Designing a minibinder for archaeal 50S ribosomal protein L18e

Target sequence: MKEKKENKNSKSAFWERAFSLLQKPRRSKKGMNLSRLSSITKEGDTVLVTDKLLGSGKMTHKLTIACDRFSASASALLKKAGCKVQSIAQLRKENPKGTGVMLVK

Starting binder: QDEEDIRFNALTELAIVFVEELIEDLKKGKANKADVRTLKRMLKTKGNDELEKLLKKYIKVFKKNPKNFKEMIKLLKKIIKVLKKILKKQ

Predicted structure:
């Protein structure tokens, strides 16, 4: 891949893609259930979910999850599984480059 | 109200975080065109006339003198105030 003309400040391809996915219209977003999230992740992963987290299915391992929208039941199930749930803005403050974060749509 | 009550406003919150980082860069005497382009993209997604006017003025000041940190920081603080107002309405 050819190197982009990057200035030395705050450029992150991860966050540019994440921002793009977050601004997609709501009608194009069906939601992400916990079984699907569990099936595509591994123990200890940090994930950014750009869709709404739904309280259906099972979470079978511990994740750090940044999400914009989730049901109260999803939040409860994720806490029971030992997951850390936080806002996307908080993840951005802690990880400005997005290193090691899995982007889930 | 029940299943939808847990919601953050990621787009607006991300914009605020970026503008705060930009203010810190300007306080250190660092300004670049790439950050102006990112600011344009983030604020245009809000579709807010007041933000658009403030952004236009910021770009004008940057083009005239990119070392006019005092005026640029002043405008960015106004942009944060509008973004926070938008966040409260949501």
């Amino acid at each position: 891949m050819k190197e982009k003309k990057e200035n030395k400040n705050s450029k992150s391809a991860f966050w540019e893609r994440a921002f793009s996915l977050l601004q997609k219209p709501r009608r194009s977003k069906k939601g992400m259930n916990l079984s699907r999230l569990s099936s595509i992740t591994k123990e200890g992963d940090t994930v950014l979910v750009t869709d709404k987290l739904l309280g259906s299915g099972k979470m079978t391992h511990k994740l750090t999850i940044a999400c914009d929208r989730f049901s109260a039941s999803a939040s409860a199930l994720l806490k029971k599984a030992g997951c850390k749930v936080q806002s996307i803005a908080q993840l951005r403050k802690e990880n400005p480059k997005g290193t090691g974060v899995m982007l889930v749509k | 109200q029940d299943e939808e009550d847990i919601r953050f406003n990621a787009l607006t919150e991300l914009a605020i975080v970026f503008v705060e980082e930009l203010i810190e860069d300007l306080k250190k005497g660092k300004a670049n065109k790439a950050d102006v382009r990112t600011l344009k993209r983030m604020l245009k997604t809000k579709g807010n006339d007041e933000l658009e006017k403030l952004l236009k003025k910021y770009i004008k000041v940057f083009k005239k003198n990119p070392k006019n940190f005092k005026e640029m920081i002043k405008l960015l603080k106004k942009i944060i105030k509008v973004l926070k107002k938008i966040l409260k309405k949501q």

Every structure and every change in binding here is a computational model's prediction, and none has been measured.

1. Is D2E+E21I+D35H tolerated by the starting binder, our first template, without loss of predicted affinity? No, the loss is large, and the candidate cannot be placed reliably. Binder D2 and D35 have no lasting contacts to give up, but E21 in helix 1 forms a salt bridge with target R92. Isoleucine cannot do that, which may contribute, though the mutations are not tested apart.

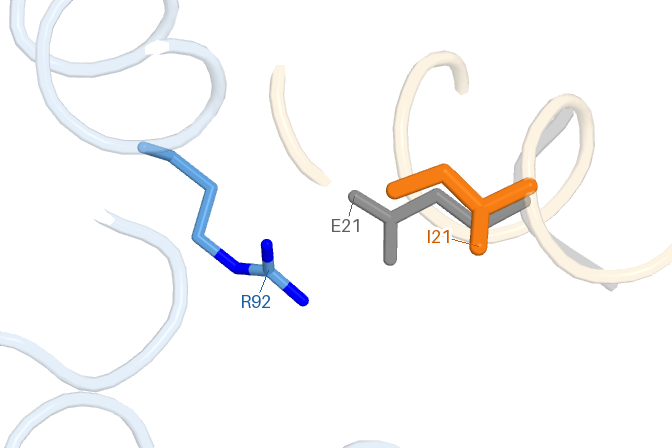
E21I near target R92, overlaid on the earlier pose, with the old side chain gray, the new one orange and target residues blue. Only one of the repeated predictions is pictured each time, with dashes for its possible hydrogen bonds; some don't hold up in repeat predictions, and the text doesn't count them.

2. Is the binder predicted to be worse than the template after K33P+T38L? No, it binds far better in the model and becomes the template. In helix 2, position 33 stays clear of the target, but where T38 made no regular contact, leucine lies against target E16 and F19, plausibly covering the aromatic ring. The binder also moves, giving up backbone hydrogen bonds to target D68 and F70 while its E3 gains salt bridges to target R26 and K52.

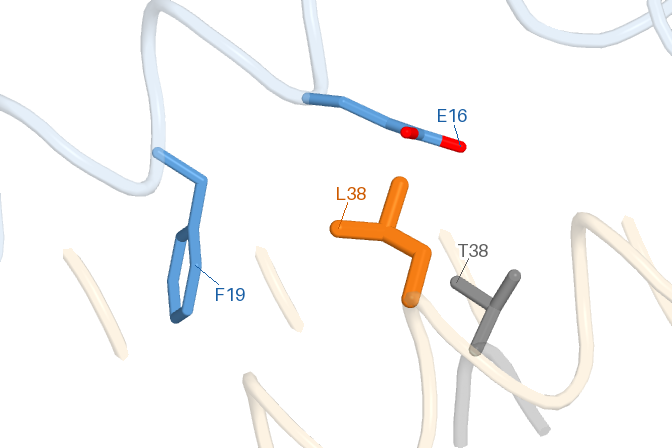
T38L with target E16 and F19.

3. Is E13T+L14E likely to harm binding? Yes, the predicted harm is severe, and no dependable complex emerges. Binder E13 only grazes target A89, whereas L14 nestles among target W15, I88 and R92. Putting a carboxylate into that largely nonpolar site seems the likelier problem.

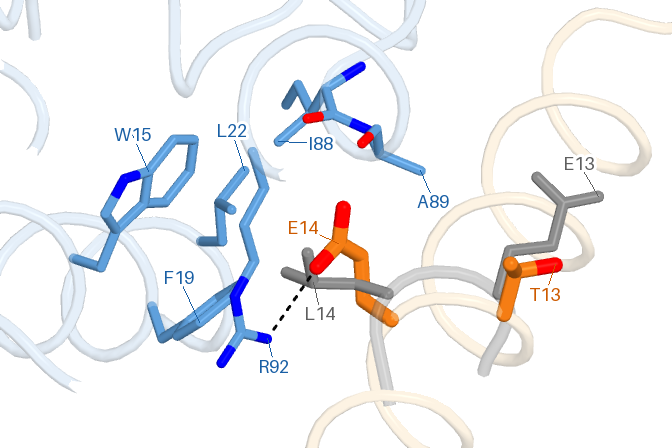
L14E and E13T with target W15, F19, L22, I88, A89 and R92.

4. Is the predicted effect of N32H+T45Y on affinity positive, negative or null? Strongly negative. Binder loop residue N32 brushes target K11, and T45 in helix 2 rests against target Q23; neither replacement keeps its contact. Binder E3 also loses its salt bridge to target R26. Tyrosine may be too bulky for the threonine's place, but its share of the loss is unknown.

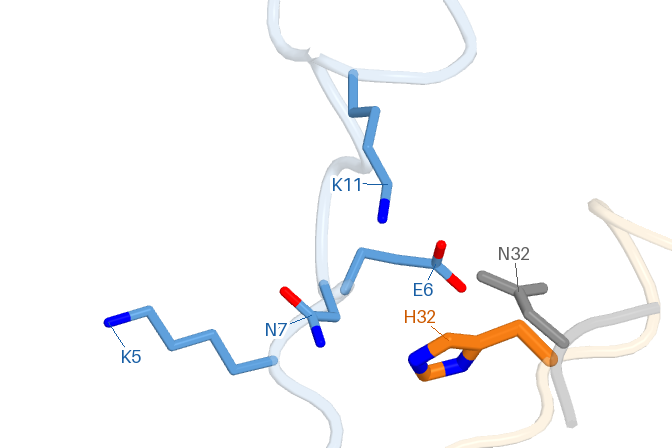
N32H with target K5, E6, N7 and K11.

5. Does the model say N32S+R41L favours binding or disfavours it? It disfavours it heavily. Binder S32 lacks the asparagine's faint contact with target K11, while L41 in helix 2 still meets target F19, as arginine did. Farther away, binder R7 loses its hydrogen bond to the backbone of target T50. The small local changes do not readily explain so large a drop.

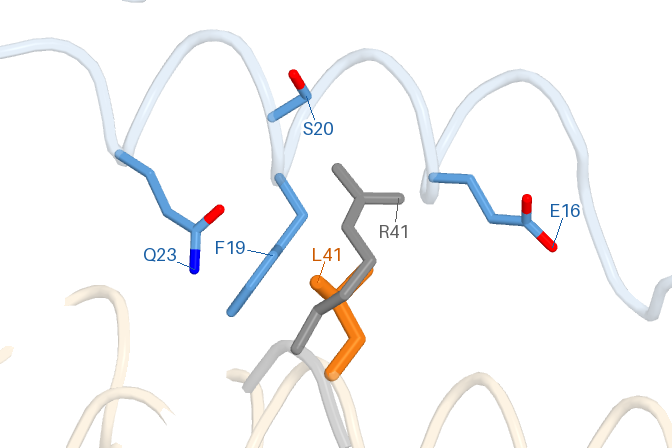
R41L with target E16, F19, S20 and Q23.

6. Is E3D+E13K+R41K a predicted improvement over the template? No, it is a long step backward. The shorter binder D3 keeps the salt bridge to target K52 and trades R26 for R69. Binder K13 still skims target A89, and K41 still meets F19, but binder R7 lets go of target L22 and T50. That rearrangement may matter, though we cannot assign it to one mutation.

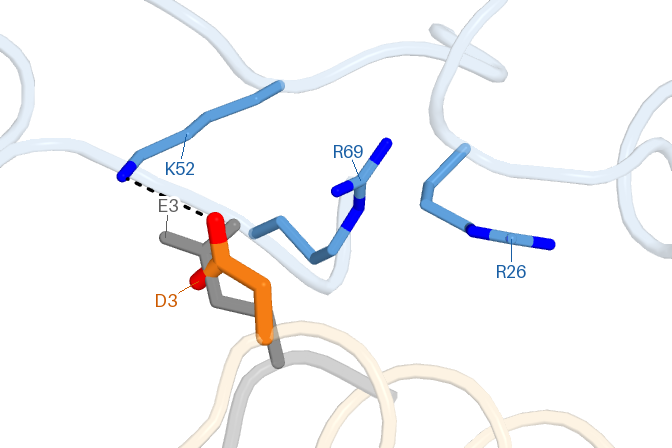
E3D with target R26, K52 and R69.

7. Is E3K+D25R tolerated without loss of predicted affinity? No, much is lost. Binder E3 pairs with target R26 and K52, while lysine there holds no contact, as we might expect of a positive charge facing a basic patch. Binder R25, replacing an unengaged aspartate, only just reaches target S10. The binder settles differently, and its R7 leaves target L22.

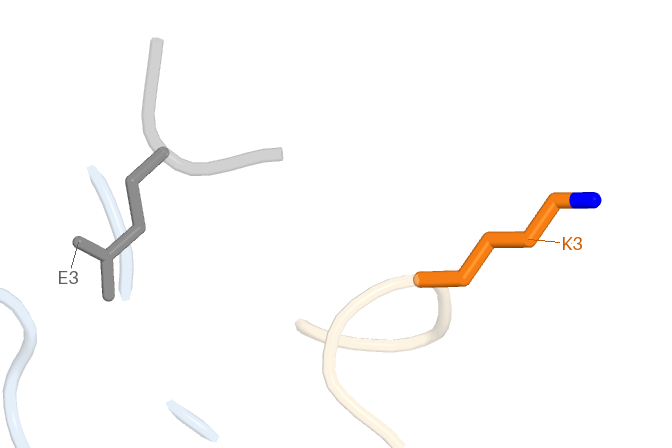
E3K, with the old binder overlaid on the new pose and no target residue near enough to draw.

8. Is the binder expected to be worse after L14W+D35Y? Yes, far worse, with no convincing placement on the target. Tryptophan keeps binder position 14 hydrophobic but probably overfills the space among target W15, I88 and R92. Tyrosine also adds bulk and removes a charge where binder D35 lies against target K11, so either could be responsible.

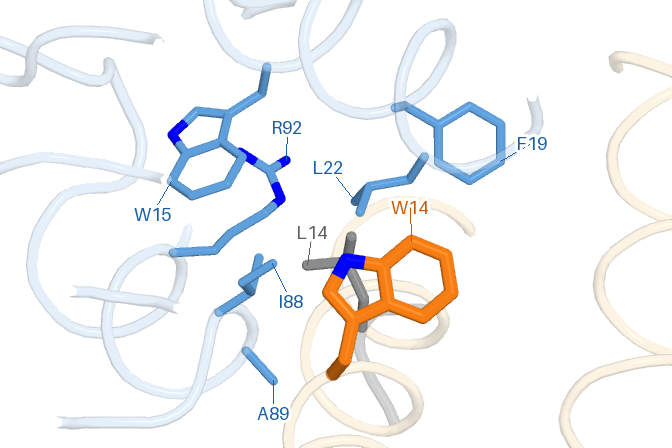
L14W with target W15, F19, L22, I88, A89 and R92.

9. Is N32Y+A34G likely to harm binding? No, it is predicted to be beneficial, and we carry it forward as the template. Binder Y32 turns a glancing touch on target K11 into real packing, plausibly because a broad ring suits lysine's long chain. At binder position 34, alanine's marginal contact with target E16 gives way to a hydrogen bond between the glycine and target N9 backbones. Losing the methyl group may allow that approach.

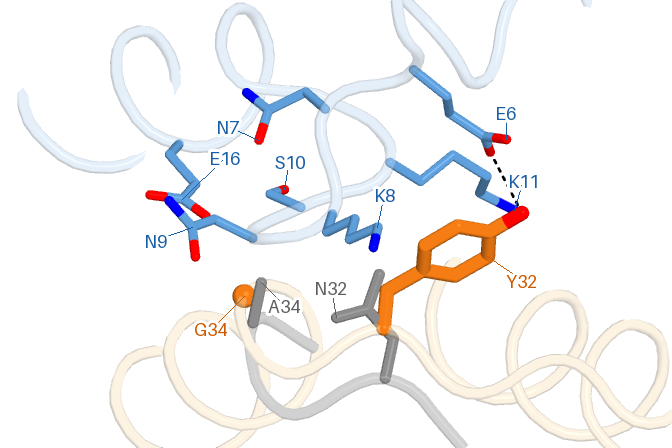
N32Y and A34G with target E6 through K11 and E16.

10. Is the predicted effect of R7M+A10H positive, negative or null? Negative, by a wide margin. Binder R7 forms a salt bridge with target D68 and hydrogen bonds to the backbones of target L22 and T50. Methionine, lacking the guanidinium group, keeps only packing against D68. Binder H10 swaps alanine's packing on that aspartate for a hydrogen bond to its backbone, apparently too little compensation.

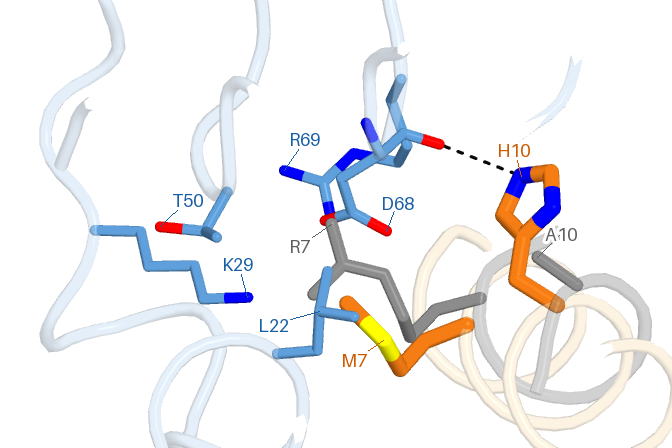
R7M and A10H with target L22, K29, T50, D68 and R69.

11. Is L38K+R41K predicted to favour binding or disfavour it? It strongly disfavours it. Binder K38 gains a salt bridge to target E16 and a hydrogen bond to the S10 backbone, but abandons leucine's contacts with W15 and F19. Binder K41 also leaves target F19 and the E16 backbone, hydrogen bonding to Q23 as the binder repositions. New polar bonds seem a poor exchange for covering those aromatic rings.

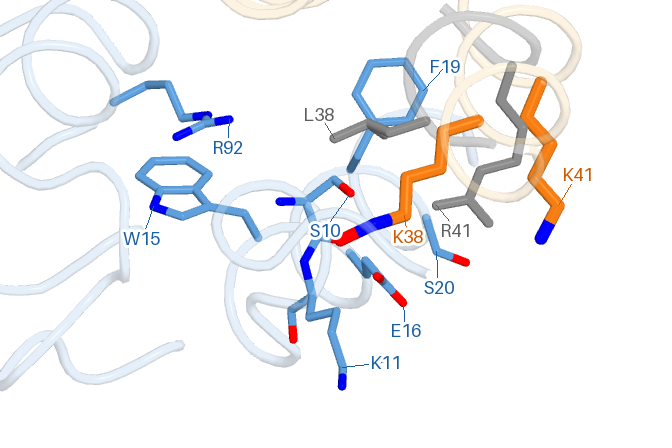
L38K and R41K with target S10, K11, W15, E16, F19, S20 and R92.

12. Does A10P+E21T improve on the template in the prediction? No, it falls well behind, and the binder sits differently. Binder P10 still touches target D68, but proline lacks an amide hydrogen and may distort helix 1. Binder T21 makes a hydrogen bond to target R92, whereas glutamate formed salt bridges with K11 and R92 and reached P96.

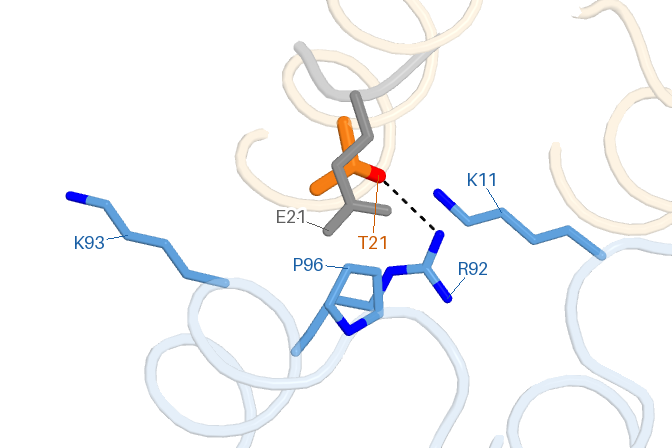
E21T with target K11, R92, K93 and P96.

13. Is E3D+F18H+E21F tolerated without loss of predicted affinity? Yes, it even improves, giving us a new template. Binder H18 hydrogen bonds to target R92 where phenylalanine only leaned on it. Binder F21 gives up glutamate's salt bridges and lies against target R92 and P96, both good partners for a flat ring. The two positions seem to exchange polar and packing roles. Binder D3 loses target R26 but keeps K52 and R69; since E3D also appeared in candidate 6, its own effect is unclear.

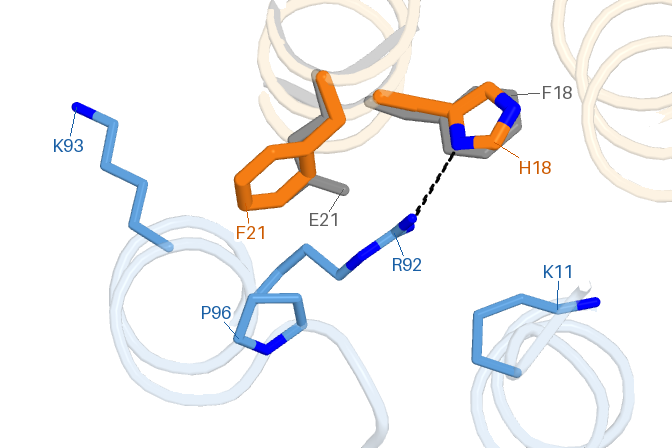
E21F and F18H with target K11, R92, K93 and P96.

14. Is the binder predicted to be worse after R7Q+L14I+L38M? Yes, much worse, and its position changes. Binder Q7 loses arginine's bonds to target L22, T50 and D68, touching only R69. Binder I14 keeps target I88 but trades W15 and R92 for F19 and A89, while M38 retains leucine's contacts and adds W15. Losing the arginine, and branching near the backbone at 14, are both plausible costs.

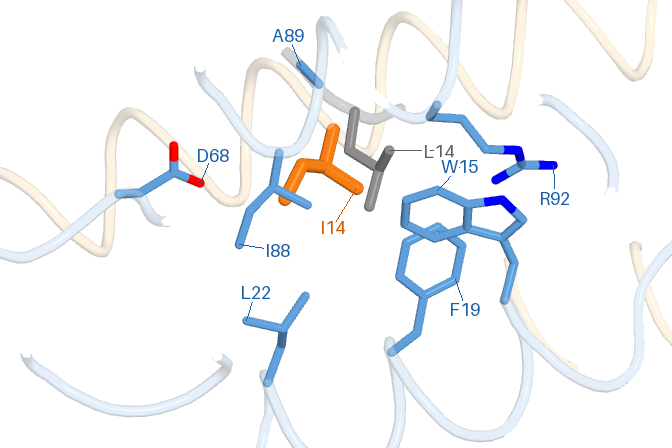
L14I with target W15, F19, L22, D68, I88, A89 and R92.

15. Is K30E+N48S+K63R likely to harm binding? No, it is predicted to be about neutral, and the template stands. Binder positions 30 and 48 lie in loops and 63 in helix 3. None engages the target before or after, which probably explains why even a charge reversal matters so little.

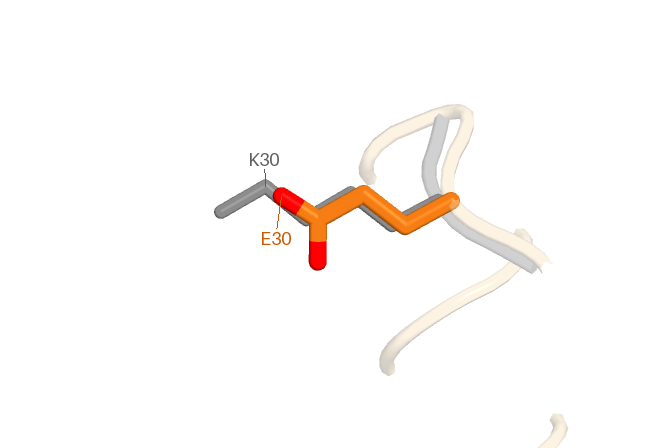
K30E, with no target residue near enough to draw.

16. Is the predicted effect of L26A+K30E+A31V positive, negative or null? Essentially null, so we keep the template. Binder position 26 in helix 1 and loop positions 30 and 31 stay off the target with either set of side chains. Changes in size there appear to leave the interface undisturbed.

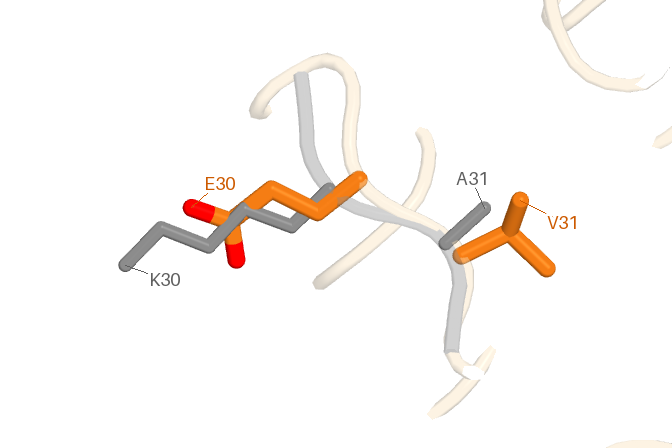
K30E and A31V, with no target residue near enough to draw.

17. Does L11K+L38H favour or disfavour predicted binding? It disfavours it sharply, leaving no trustworthy arrangement. Binder L11 sits against target F19, L22 and Q23, and binder L38 meets F19 from the other helix. Making one charged and the other polar probably dismantles the hydrophobic cover around that ring.

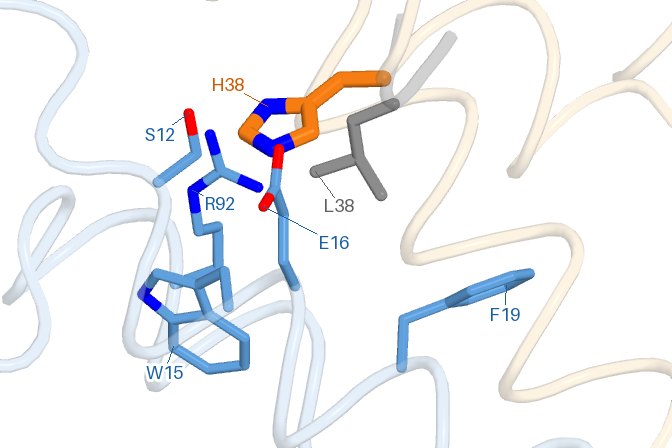
L38H overlaid on the earlier pose, with target S12, W15, E16, F19 and R92.

18. Is A10W+E13L a predicted improvement over the template? No, it is a major setback. Binder W10 reaches target L22 and I88 but loses alanine's contact with D68, and L13 gives up a faint touch on A89. Binder I6 also comes away from target D68 and R69, suggesting that the large ring props this part of helix 1 off the surface.

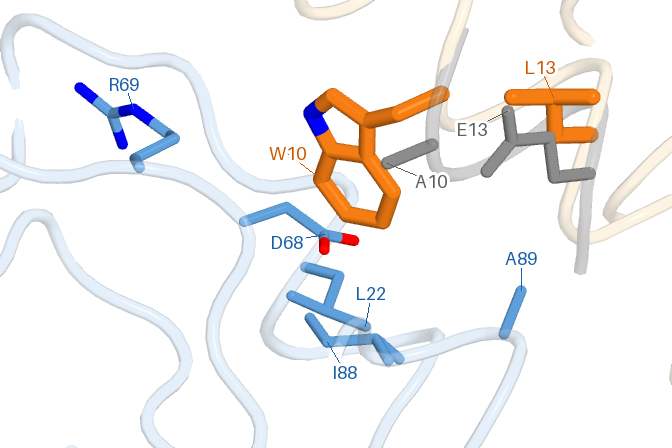
A10W and E13L with target L22, D68, R69, I88 and A89.

19. Is V17A+D35E+M42A tolerated without loss of predicted affinity? No, it drops steeply. Binder A17 still meets target R92 and K93, and A42 still meets F19, but both offer less nonpolar surface than before. The longer binder E35 loses aspartate's hydrogen bond to target S12 and only skirts K11, S12 and R92. Thinner packing and the lost bond may each contribute.

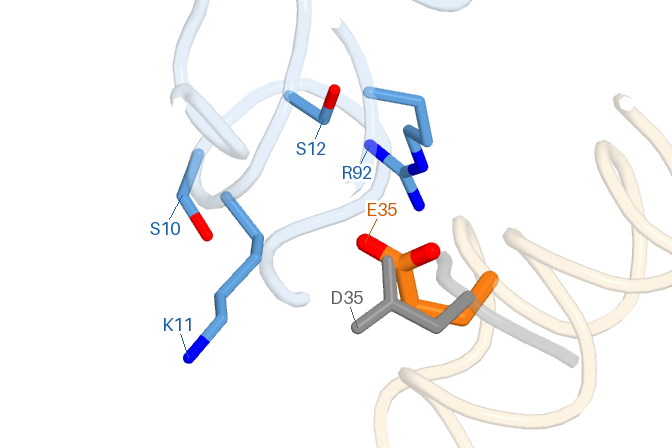
D35E with target S10, K11, S12 and R92.

The best design is candidate 13, which carries E3D+F18H+E21F+N32Y+K33P+A34G+T38L. It has a confidently modelled interface and is predicted to bind far better than the starting binder.

Final binder: QDDEDIRFNALTELAIVHVEFLIEDLKKGKAYPGDVRLLKRMLKTKGNDELEKLLKKYIKVFKKNPKNFKEMIKLLKKIIKVLKKILKKQ

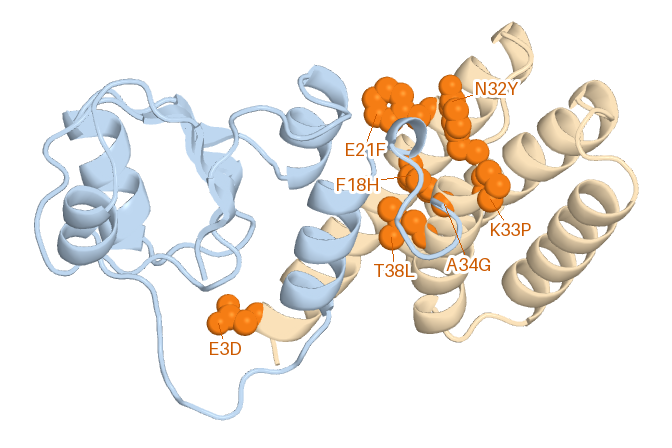
The final complex, with the target pale blue, the binder pale orange and side chains that differ from the start as orange spheres.

What does this target want from a binder? The predictions favour a hydrophobic centre, with binder L11, L38 and M42 around target F19, and L14 fitted among target W15, I88 and R92. At one end of helix 1, they favour an acid at binder position 3 facing target K52, I6 against D68 and R69, arginine at 7 bonding to D68 and the nearby backbone, and a small alanine at 10. Farther along, binder V17, H18 and F21 surround target R92 with packing and a hydrogen bond.

In and just before helix 2, the favoured binder has Y32 and G34 near the target's N-terminal stretch, D35 bonding to target S12, R37 pairing with E16, and R41 meeting F19 and S20. Because mutations always come in groups, these preferences are inferences. The predictions argue against charged or polar replacements for the central leucines, reshaping binder position 14, bulk or proline at 10, a positive charge at 3, and replacing R7 or R41. The changes tried at binder positions 26, 30, 31, 48 and 63 make little predicted difference.